A lone tryptophan, set in a strand among other aromatic residues, marks the site that this antibody Fv faces on a lumazine-binding protein from Pseudomonas. The site also includes an acidic loop and a group of arginines at the end of a helix. Every structure and outcome here is computed, and none comes from a binding measurement.

Target sequence: MSTPKSELLKVIQRYFDALYFGRSDWFNEIFHAEARLFSSTDDEFIMLDLPLYLERITRREAPAQRNDPRVDEIISLEMPTPTTAHVRVRDLYLPQSFVDDMTLIFLGDTWKIVSKVWHYEAA

Starting antibody: VH: EVQLVQSGAEVKKPGESLKISCKGSGYTFTYSYIGWVRQMPGKGLEWMGDILPFTLKAYYSEKFKVQVTISADKSISTAYLQWSSLKASDTAMYYCARWTVTTDIGDDYWGQGTLVTVSS VL: DIVMTQTPLSLSVTPGQPASISCRSSQSVYYFSGGYNLHWYLQKPGQSPQLLIYEASFRYEGVPDRFSGSGSGTDFTLKISRVEAEDVGVYYCMQKLKMRKTFGQGTKVEIK

Co-folded model of the target and the binder:
Amino acid sequence: MSTPKSELLKVIQRYFDALYFGRSDWFNEIFHAEARLFSSTDDEFIMLDLPLYLERITRREAPAQRNDPRVDEIISLEMPTPTTAHVRVRDLYLPQSFVDDMTLIFLGDTWKIVSKVWHYEAA
Amino acid sequence: EVQLVQSGAEVKKPGESLKISCKGSGYTFTYSYIGWVRQMPGKGLEWMGDILPFTLKAYYSEKFKVQVTISADKSISTAYLQWSSLKASDTAMYYCARWTVTTDIGDDYWGQGTLVTVSS
Amino acid sequence: DIVMTQTPLSLSVTPGQPASISCRSSQSVYYFSGGYNLHWYLQKPGQSPQLLIYEASFRYEGVPDRFSGSGSGTDFTLKISRVEAEDVGVYYCMQKLKMRKTFGQGTKVEIK
Repeated sequence: MSTPKSELLKVIQRYFDALYFGRSDWFNEIFHAEARLFSSTDDEFIMLDLPLYLERITRREAPAQRNDPRVDEIISLEMPTPTTAHVRVRDLYLPQSFVDDMTLIFLGDTWKIVSKVWHYEAA
Repeated sequence: EVQLVQSGAEVKKPGESLKISCKGSGYTFTYSYIGWVRQMPGKGLEWMGDILPFTLKAYYSEKFKVQVTISADKSISTAYLQWSSLKASDTAMYYCARWTVTTDIGDDYWGQGTLVTVSS
Repeated sequence: DIVMTQTPLSLSVTPGQPASISCRSSQSVYYFSGGYNLHWYLQKPGQSPQLLIYEASFRYEGVPDRFSGSGSGTDFTLKISRVEAEDVGVYYCMQKLKMRKTFGQGTKVEIK
């Protein structure tokens, strides 16, 4: 029997694996179709929808192709209500390290990422 | 369809002020950077600065930072480039541009240009 | 500021022949997620600039496949496999790193 937290952790693990292997199809599974992604690293405003994000993943060399090291860290995970979650992670895409803040909803018996806000710095 | 329409050509004397405009349509004006690019006669392109209308924060090239003011009016989807005191060396074509970091892949749109002539 | 240096500054090309334009930056224009914040523009005579290639190697929508971009780090190349009369104009590379944009000097392409 799975729990809501165990299902959320499966989605987060899929997120890390999708990043490392460059699997846009796996991102498409775990992101809500209306998700929005934002950043203002170095005062540069960036806003992506899911199609644009998936295209970037598809067009870029995956970390796995370079045999890059992984840092797949859950910095925080909170489930304040039965249908909402907040997860902050750290991951690598060399030469940069990313902190990703994600909000998820529970919908149709699964967790979906509805927003991602990121900041990066030199690894 | 996205359009950037610039104000018309200007003929000015040194020392005069000037404000030229760039009106955007066909997209959400506040979510895209609008930039200004100078092209002196027979010369290349020079980036002058950008504005993000969402925040109204302007970002300047060091070369132009004290020479011009970049602003926007969100209510009429318009960005501005402005001089308090023109010099003959300000004679150039001025383009506005919308830079891609929105929901659309790789979209850059340019205005038609505003020719500014500054002569005694 | 990052200086963008183009070579050559002028090309005279027989129609149907290839052309190659080099752009070198004074420091890396690596962006994020494997991208280079390096772009190519064409300004045809009497027209506003138009985007050809974004993030070093991706053709903008509607750009013919005879245009290609390549490179990494500080060294980038735009290639035209077969120059046509409509390709005449000035080509610029441009970087957009950290909200600071710089253009190369431009490369004028003419038909011989």

Antibody residues carry H: or L: for the heavy or light chain and are numbered sequentially along each. Target residues have no prefix. Each step mutates the incumbent, the best design so far.

## Step 1: L:G35F

What happens when L:G35F puts a ring on a CDR-L1 glycine? The modelled interaction gets much stronger. Glycine only grazes R60, whereas phenylalanine lies against R56 and R60, and the L:S33 backbone gains a hydrogen bond to Q96. The flat ring probably suits the flat ends of these arginines. This variant becomes the incumbent.

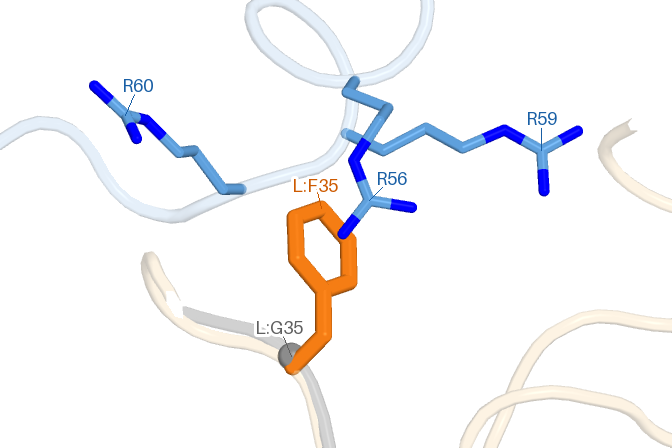
L:G35F beside R56, R59 and R60, with the old residue in gray, the new side chain in orange and target residues in blue. Here and below, any dashes link polar atoms that lie close in one sampled model; a bond that most other predictions lack is treated as absent in the text.

## Step 2: L:S33E

How does L:S33E, a negative charge in the same loop, fare? It brings a predicted gain and is kept. Serine hydrogen-bonds to R60 and touches F98. Glutamate still touches F98 but forms salt bridges with R56 and R60, while its backbone hydrogen bond moves from Q96 to Y93. Charge pairing is the likely benefit.

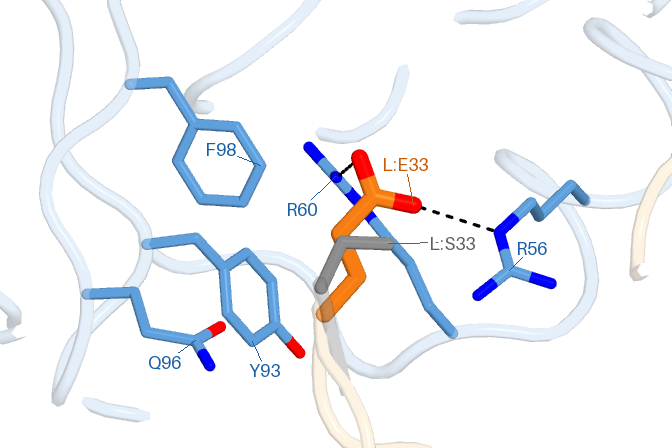
L:S33E among R56, R60, Y93, Q96 and F98.

## Step 3: L:F35L

Can leucine stand in for the CDR-L1 ring, as in L:F35L? The predicted loss is large, so phenylalanine stays. In the incumbent the ring rests against R56, R59 and R60, while leucine only brushes R56. The L:E55 salt bridge to R56 and the L:E33 backbone bond to Y93 also vanish. Being hydrophobic is apparently not enough here.

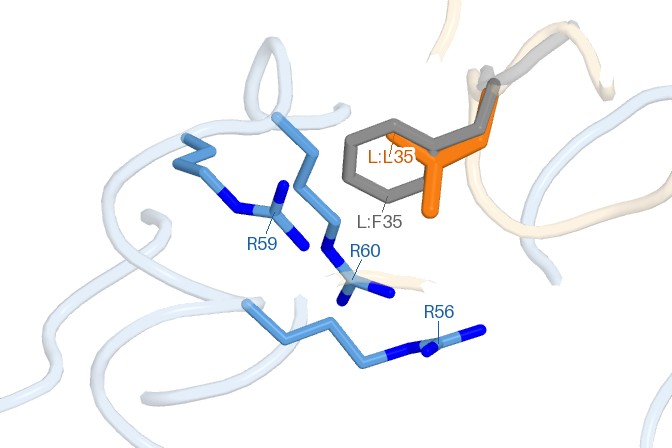
L:F35L next to R56, R59 and R60.

## Step 4: L:F35P

What about L:F35P, with proline's compact ring? The modelled interaction becomes much weaker, and the incumbent stands. No reliable pose emerges, so what replaces the contacts with R56, R59 and R60 is unknown. Like glycine and leucine, proline lacks an aromatic face, and it may also strain the loop.

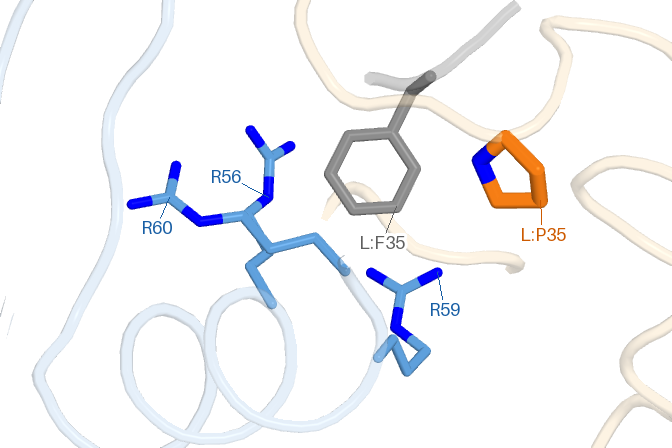
L:F35P with R56, R59 and R60.

## Step 5: H:K57N

What does H:K57N, a shorter, neutral side chain in CDR-H2, do? It causes a large predicted loss and is dropped. Lysine forms a salt bridge with D43 in the acidic loop, but asparagine finds no lasting partner. Although L:E33 now leans on Y93, its backbone bond to that residue goes, as does the hydrogen bond from H:Y33 to the F45 backbone. Both charge and reach probably matter.

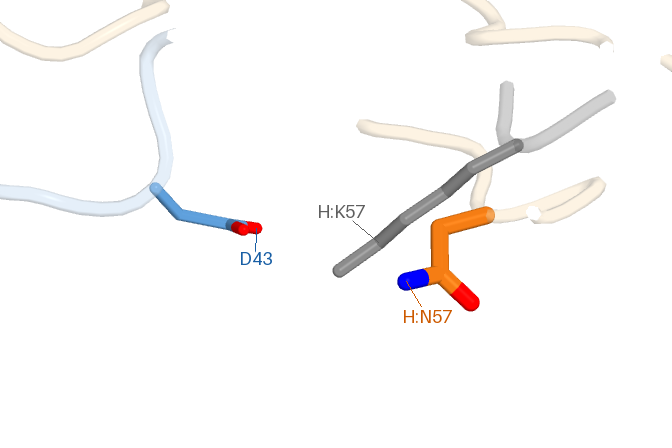
H:K57N opposite D43.

## Step 6: H:Y33N

And asparagine in CDR-H1, through H:Y33N? The modelled interaction gets weaker, so tyrosine remains. Tyrosine hydrogen-bonds to the F45 backbone, whereas asparagine, presumably too short, makes no consistent contact. Elsewhere L:M99 picks up D43, and L:E33 loses its backbone bond to Y93.

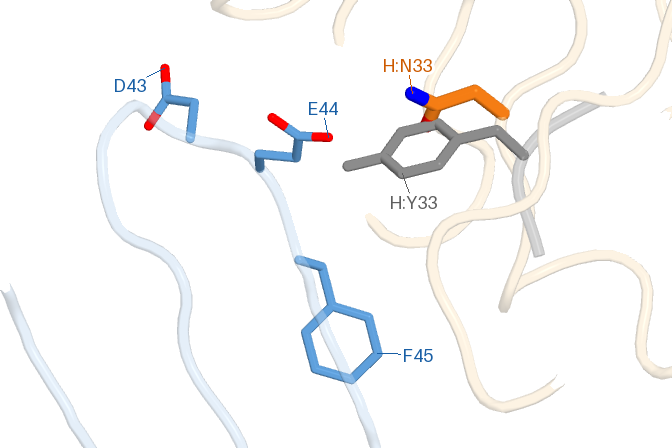
H:Y33N near D43, E44 and F45.

## Step 7: L:E33Y

How do the arginines take another CDR-L1 ring, supplied by L:E33Y? The result is a large predicted loss, and glutamate stays. The variant cannot be placed with confidence, so its contacts offer no explanation. Tyrosine cannot reproduce glutamate's salt bridges to R56 and R60, however, and its bulk may be hard to accommodate.

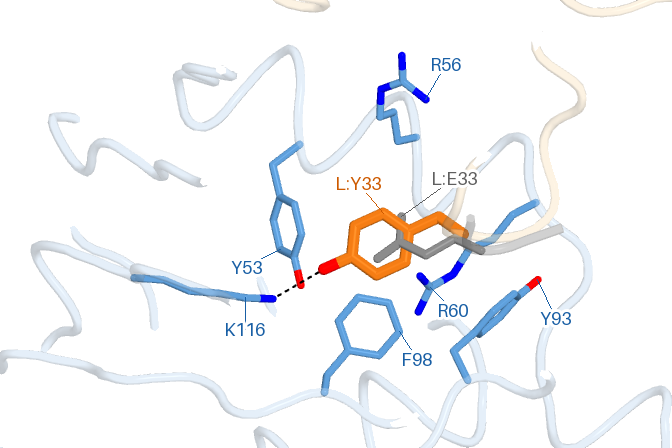
L:E33Y among Y53, R56, R60, Y93, F98 and K116.

## Step 8: L:E33Q

What if L:E33Q keeps the shape and removes the charge? The modelled interaction is much weaker, leaving the incumbent in place. Glutamine fits against R60, Y93 and F98, and H:T103 gains contact with R56, but the salt bridges and the backbone bond to Y93 are gone. Since serine, tyrosine and glutamine all trail glutamate, charge looks decisive.

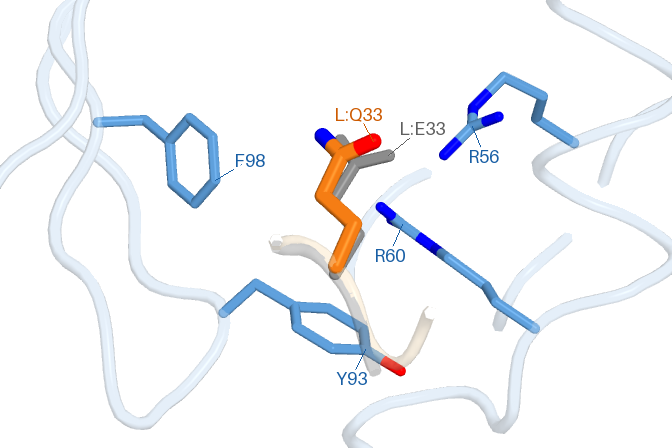
L:E33Q with R56, R60, Y93 and F98.

## Step 9: H:V101M

Does a longer hydrophobic side chain in CDR-H3, from H:V101M, make a difference? The prediction is essentially unchanged, and valine is retained. Valine sits against I46, while methionine skims I46, L48 and R56, and L:Y54 loses a hydrogen bond to R59. The contacts do not clearly explain the tie.

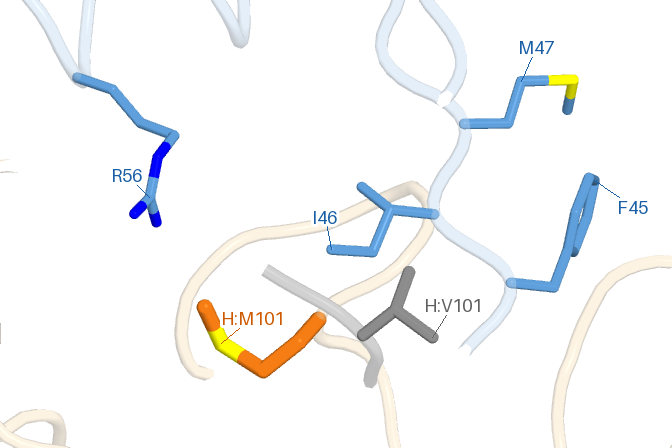
H:V101M beside F45, I46, M47 and R56.

## Step 10: H:D104F

What follows when H:D104F swaps a CDR-H3 acid for a ring? The modelled interaction gets stronger, making this the incumbent. Aspartate hardly reaches L52, whereas phenylalanine settles against I46, L48 and R56. The H:V101 backbone also gains a hydrogen bond to the M47 backbone, H:W99 meets E44, and L:Y30 meets Q96. Covering the hydrophobic strand residues plausibly accounts for the gain.

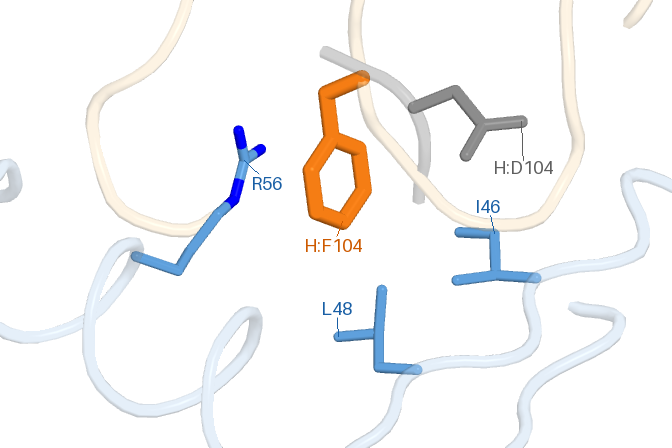
H:D104F with I46, L48 and R56, the old binder laid onto the new pose.

## Step 11: L:E33Q

With H:F104 present, how does L:E33Q fare in CDR-L1? Again there is a large predicted loss, and the mutation is discarded. Here glutamate has a salt bridge to R60 and a backbone bond to Y93. Glutamine trades these for hydrogen bonds to R56 and R60 while still touching R60, Y93 and F98. Neutral hydrogen bonds seem a poor substitute for the charge pair.

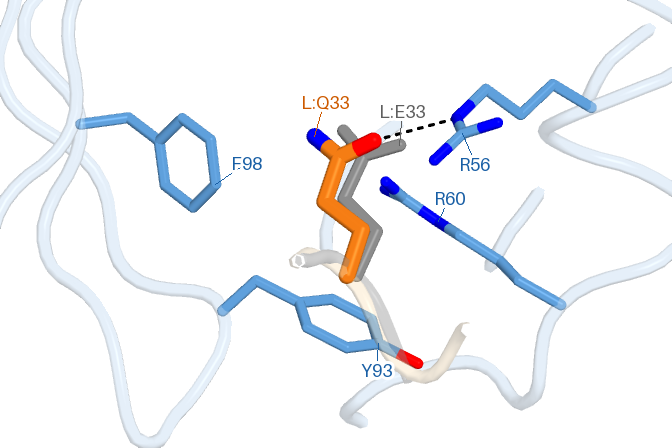
L:E33Q facing R56, R60, Y93 and F98.

## Step 12: H:F104W

What comes of enlarging the CDR-H3 ring with H:F104W? The modelled interaction weakens, so phenylalanine keeps its place. Tryptophan leaves I46 and L48 and lies along L52, E55, R56 and R59. L:F32 gains contact with R56, while H:W99 loses E44. This suggests that covering the strand is worth more than spreading over the helix.

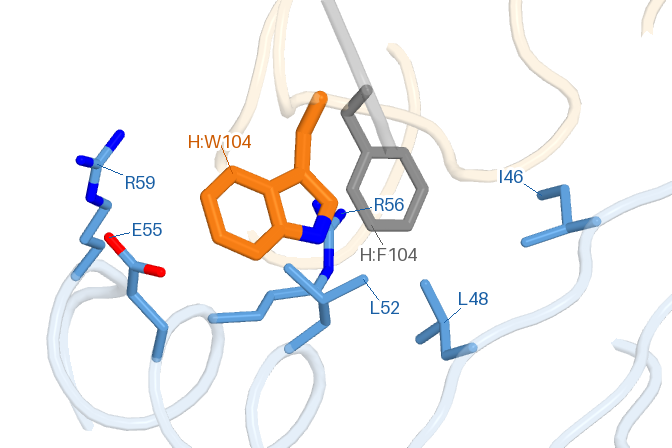
H:F104W among I46, L48, L52, E55, R56 and R59.

## Step 13: L:F32Q

How does L:F32Q do, placing a polar CDR-L1 side chain by the target's tryptophan? A large predicted loss follows, and the incumbent holds. Phenylalanine nestles among I46, F98, W118 and Y120. Glutamine hydrogen-bonds to R56 and W118 but rests only against Y120. New contacts form elsewhere with I46, L48 and L52, yet H:Y33 and H:Y59 lose their hydrogen bonds to F45 and D43. This aromatic patch appears to prefer a nonpolar ring.

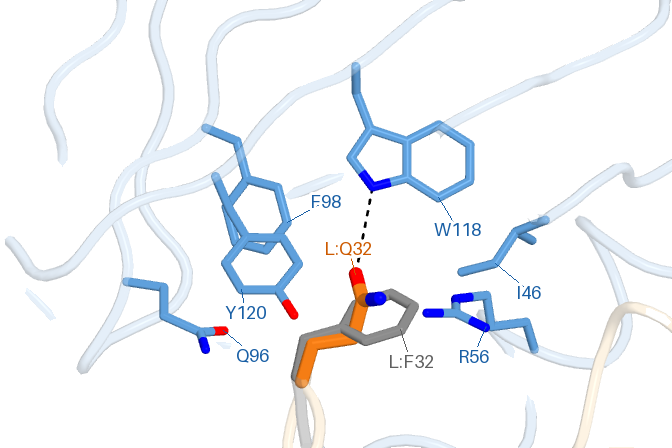
L:F32Q with I46, R56, Q96, F98, W118 and Y120.

## Step 14: H:W99R

What happens when H:W99R exchanges a CDR-H3 ring for a positive charge? It yields a predicted gain and joins the incumbent. Tryptophan merely lies against E44, while arginine forms a salt bridge with it. That pairing seems to outweigh losing a hydrogen bond from H:Y59 to the D43 side chain and the contact between L:F32 and I46.

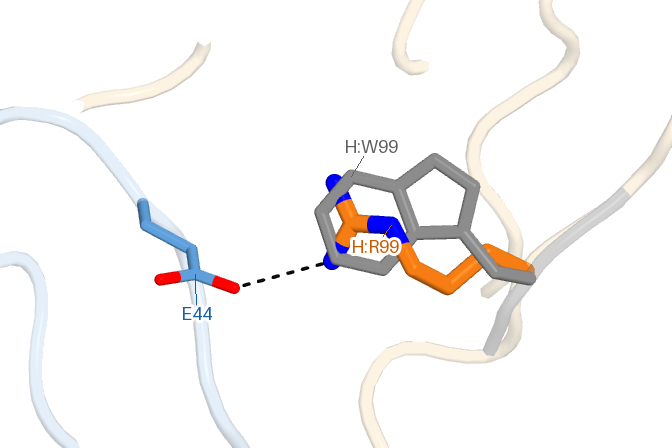
H:W99R opposite E44.

## What the predictions favor

The best design of the series carries L:G35F, L:S33E, H:D104F and H:W99R. Its modelled interaction is much stronger than that of the start, and its interface is predicted with confidence.

Final antibody: VH: EVQLVQSGAEVKKPGESLKISCKGSGYTFTYSYIGWVRQMPGKGLEWMGDILPFTLKAYYSEKFKVQVTISADKSISTAYLQWSSLKASDTAMYYCARRTVTTFIGDDYWGQGTLVTVSS VL: DIVMTQTPLSLSVTPGQPASISCRSSQSVYYFEGFYNLHWYLQKPGQSPQLLIYEASFRYEGVPDRFSGSGSGTDFTLKISRVEAEDVGVYYCMQKLKMRKTFGQGTKVEIK

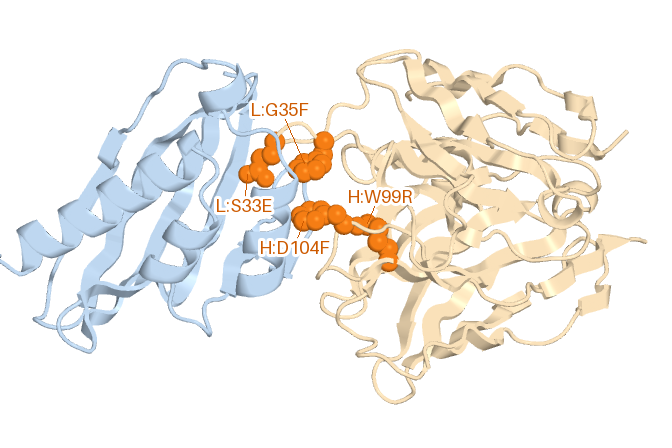
The whole final complex, with the target in pale blue, the binder in pale orange and side chains that differ from the start as orange spheres.

The predictions favor opposite charges at the two charged parts of this site. The acidic loop calls for long, positive side chains, with H:K57 at D43 and H:R99 at E44, plus H:Y33 reaching the F45 backbone. The arginines R56, R59 and R60 call for an acid at L:33 alongside an aromatic face at L:35.

On the strands, the models prefer phenylalanine at L:32, against F98, W118 and Y120, and at H:104, over I46 and L48. H:101 accepts valine or methionine about equally. The changes predicted to be worth avoiding are neutralizing the charged partners, shortening H:Y33, replacing the CDR-L1 phenylalanines with nonaromatic residues, and enlarging H:F104 to tryptophan.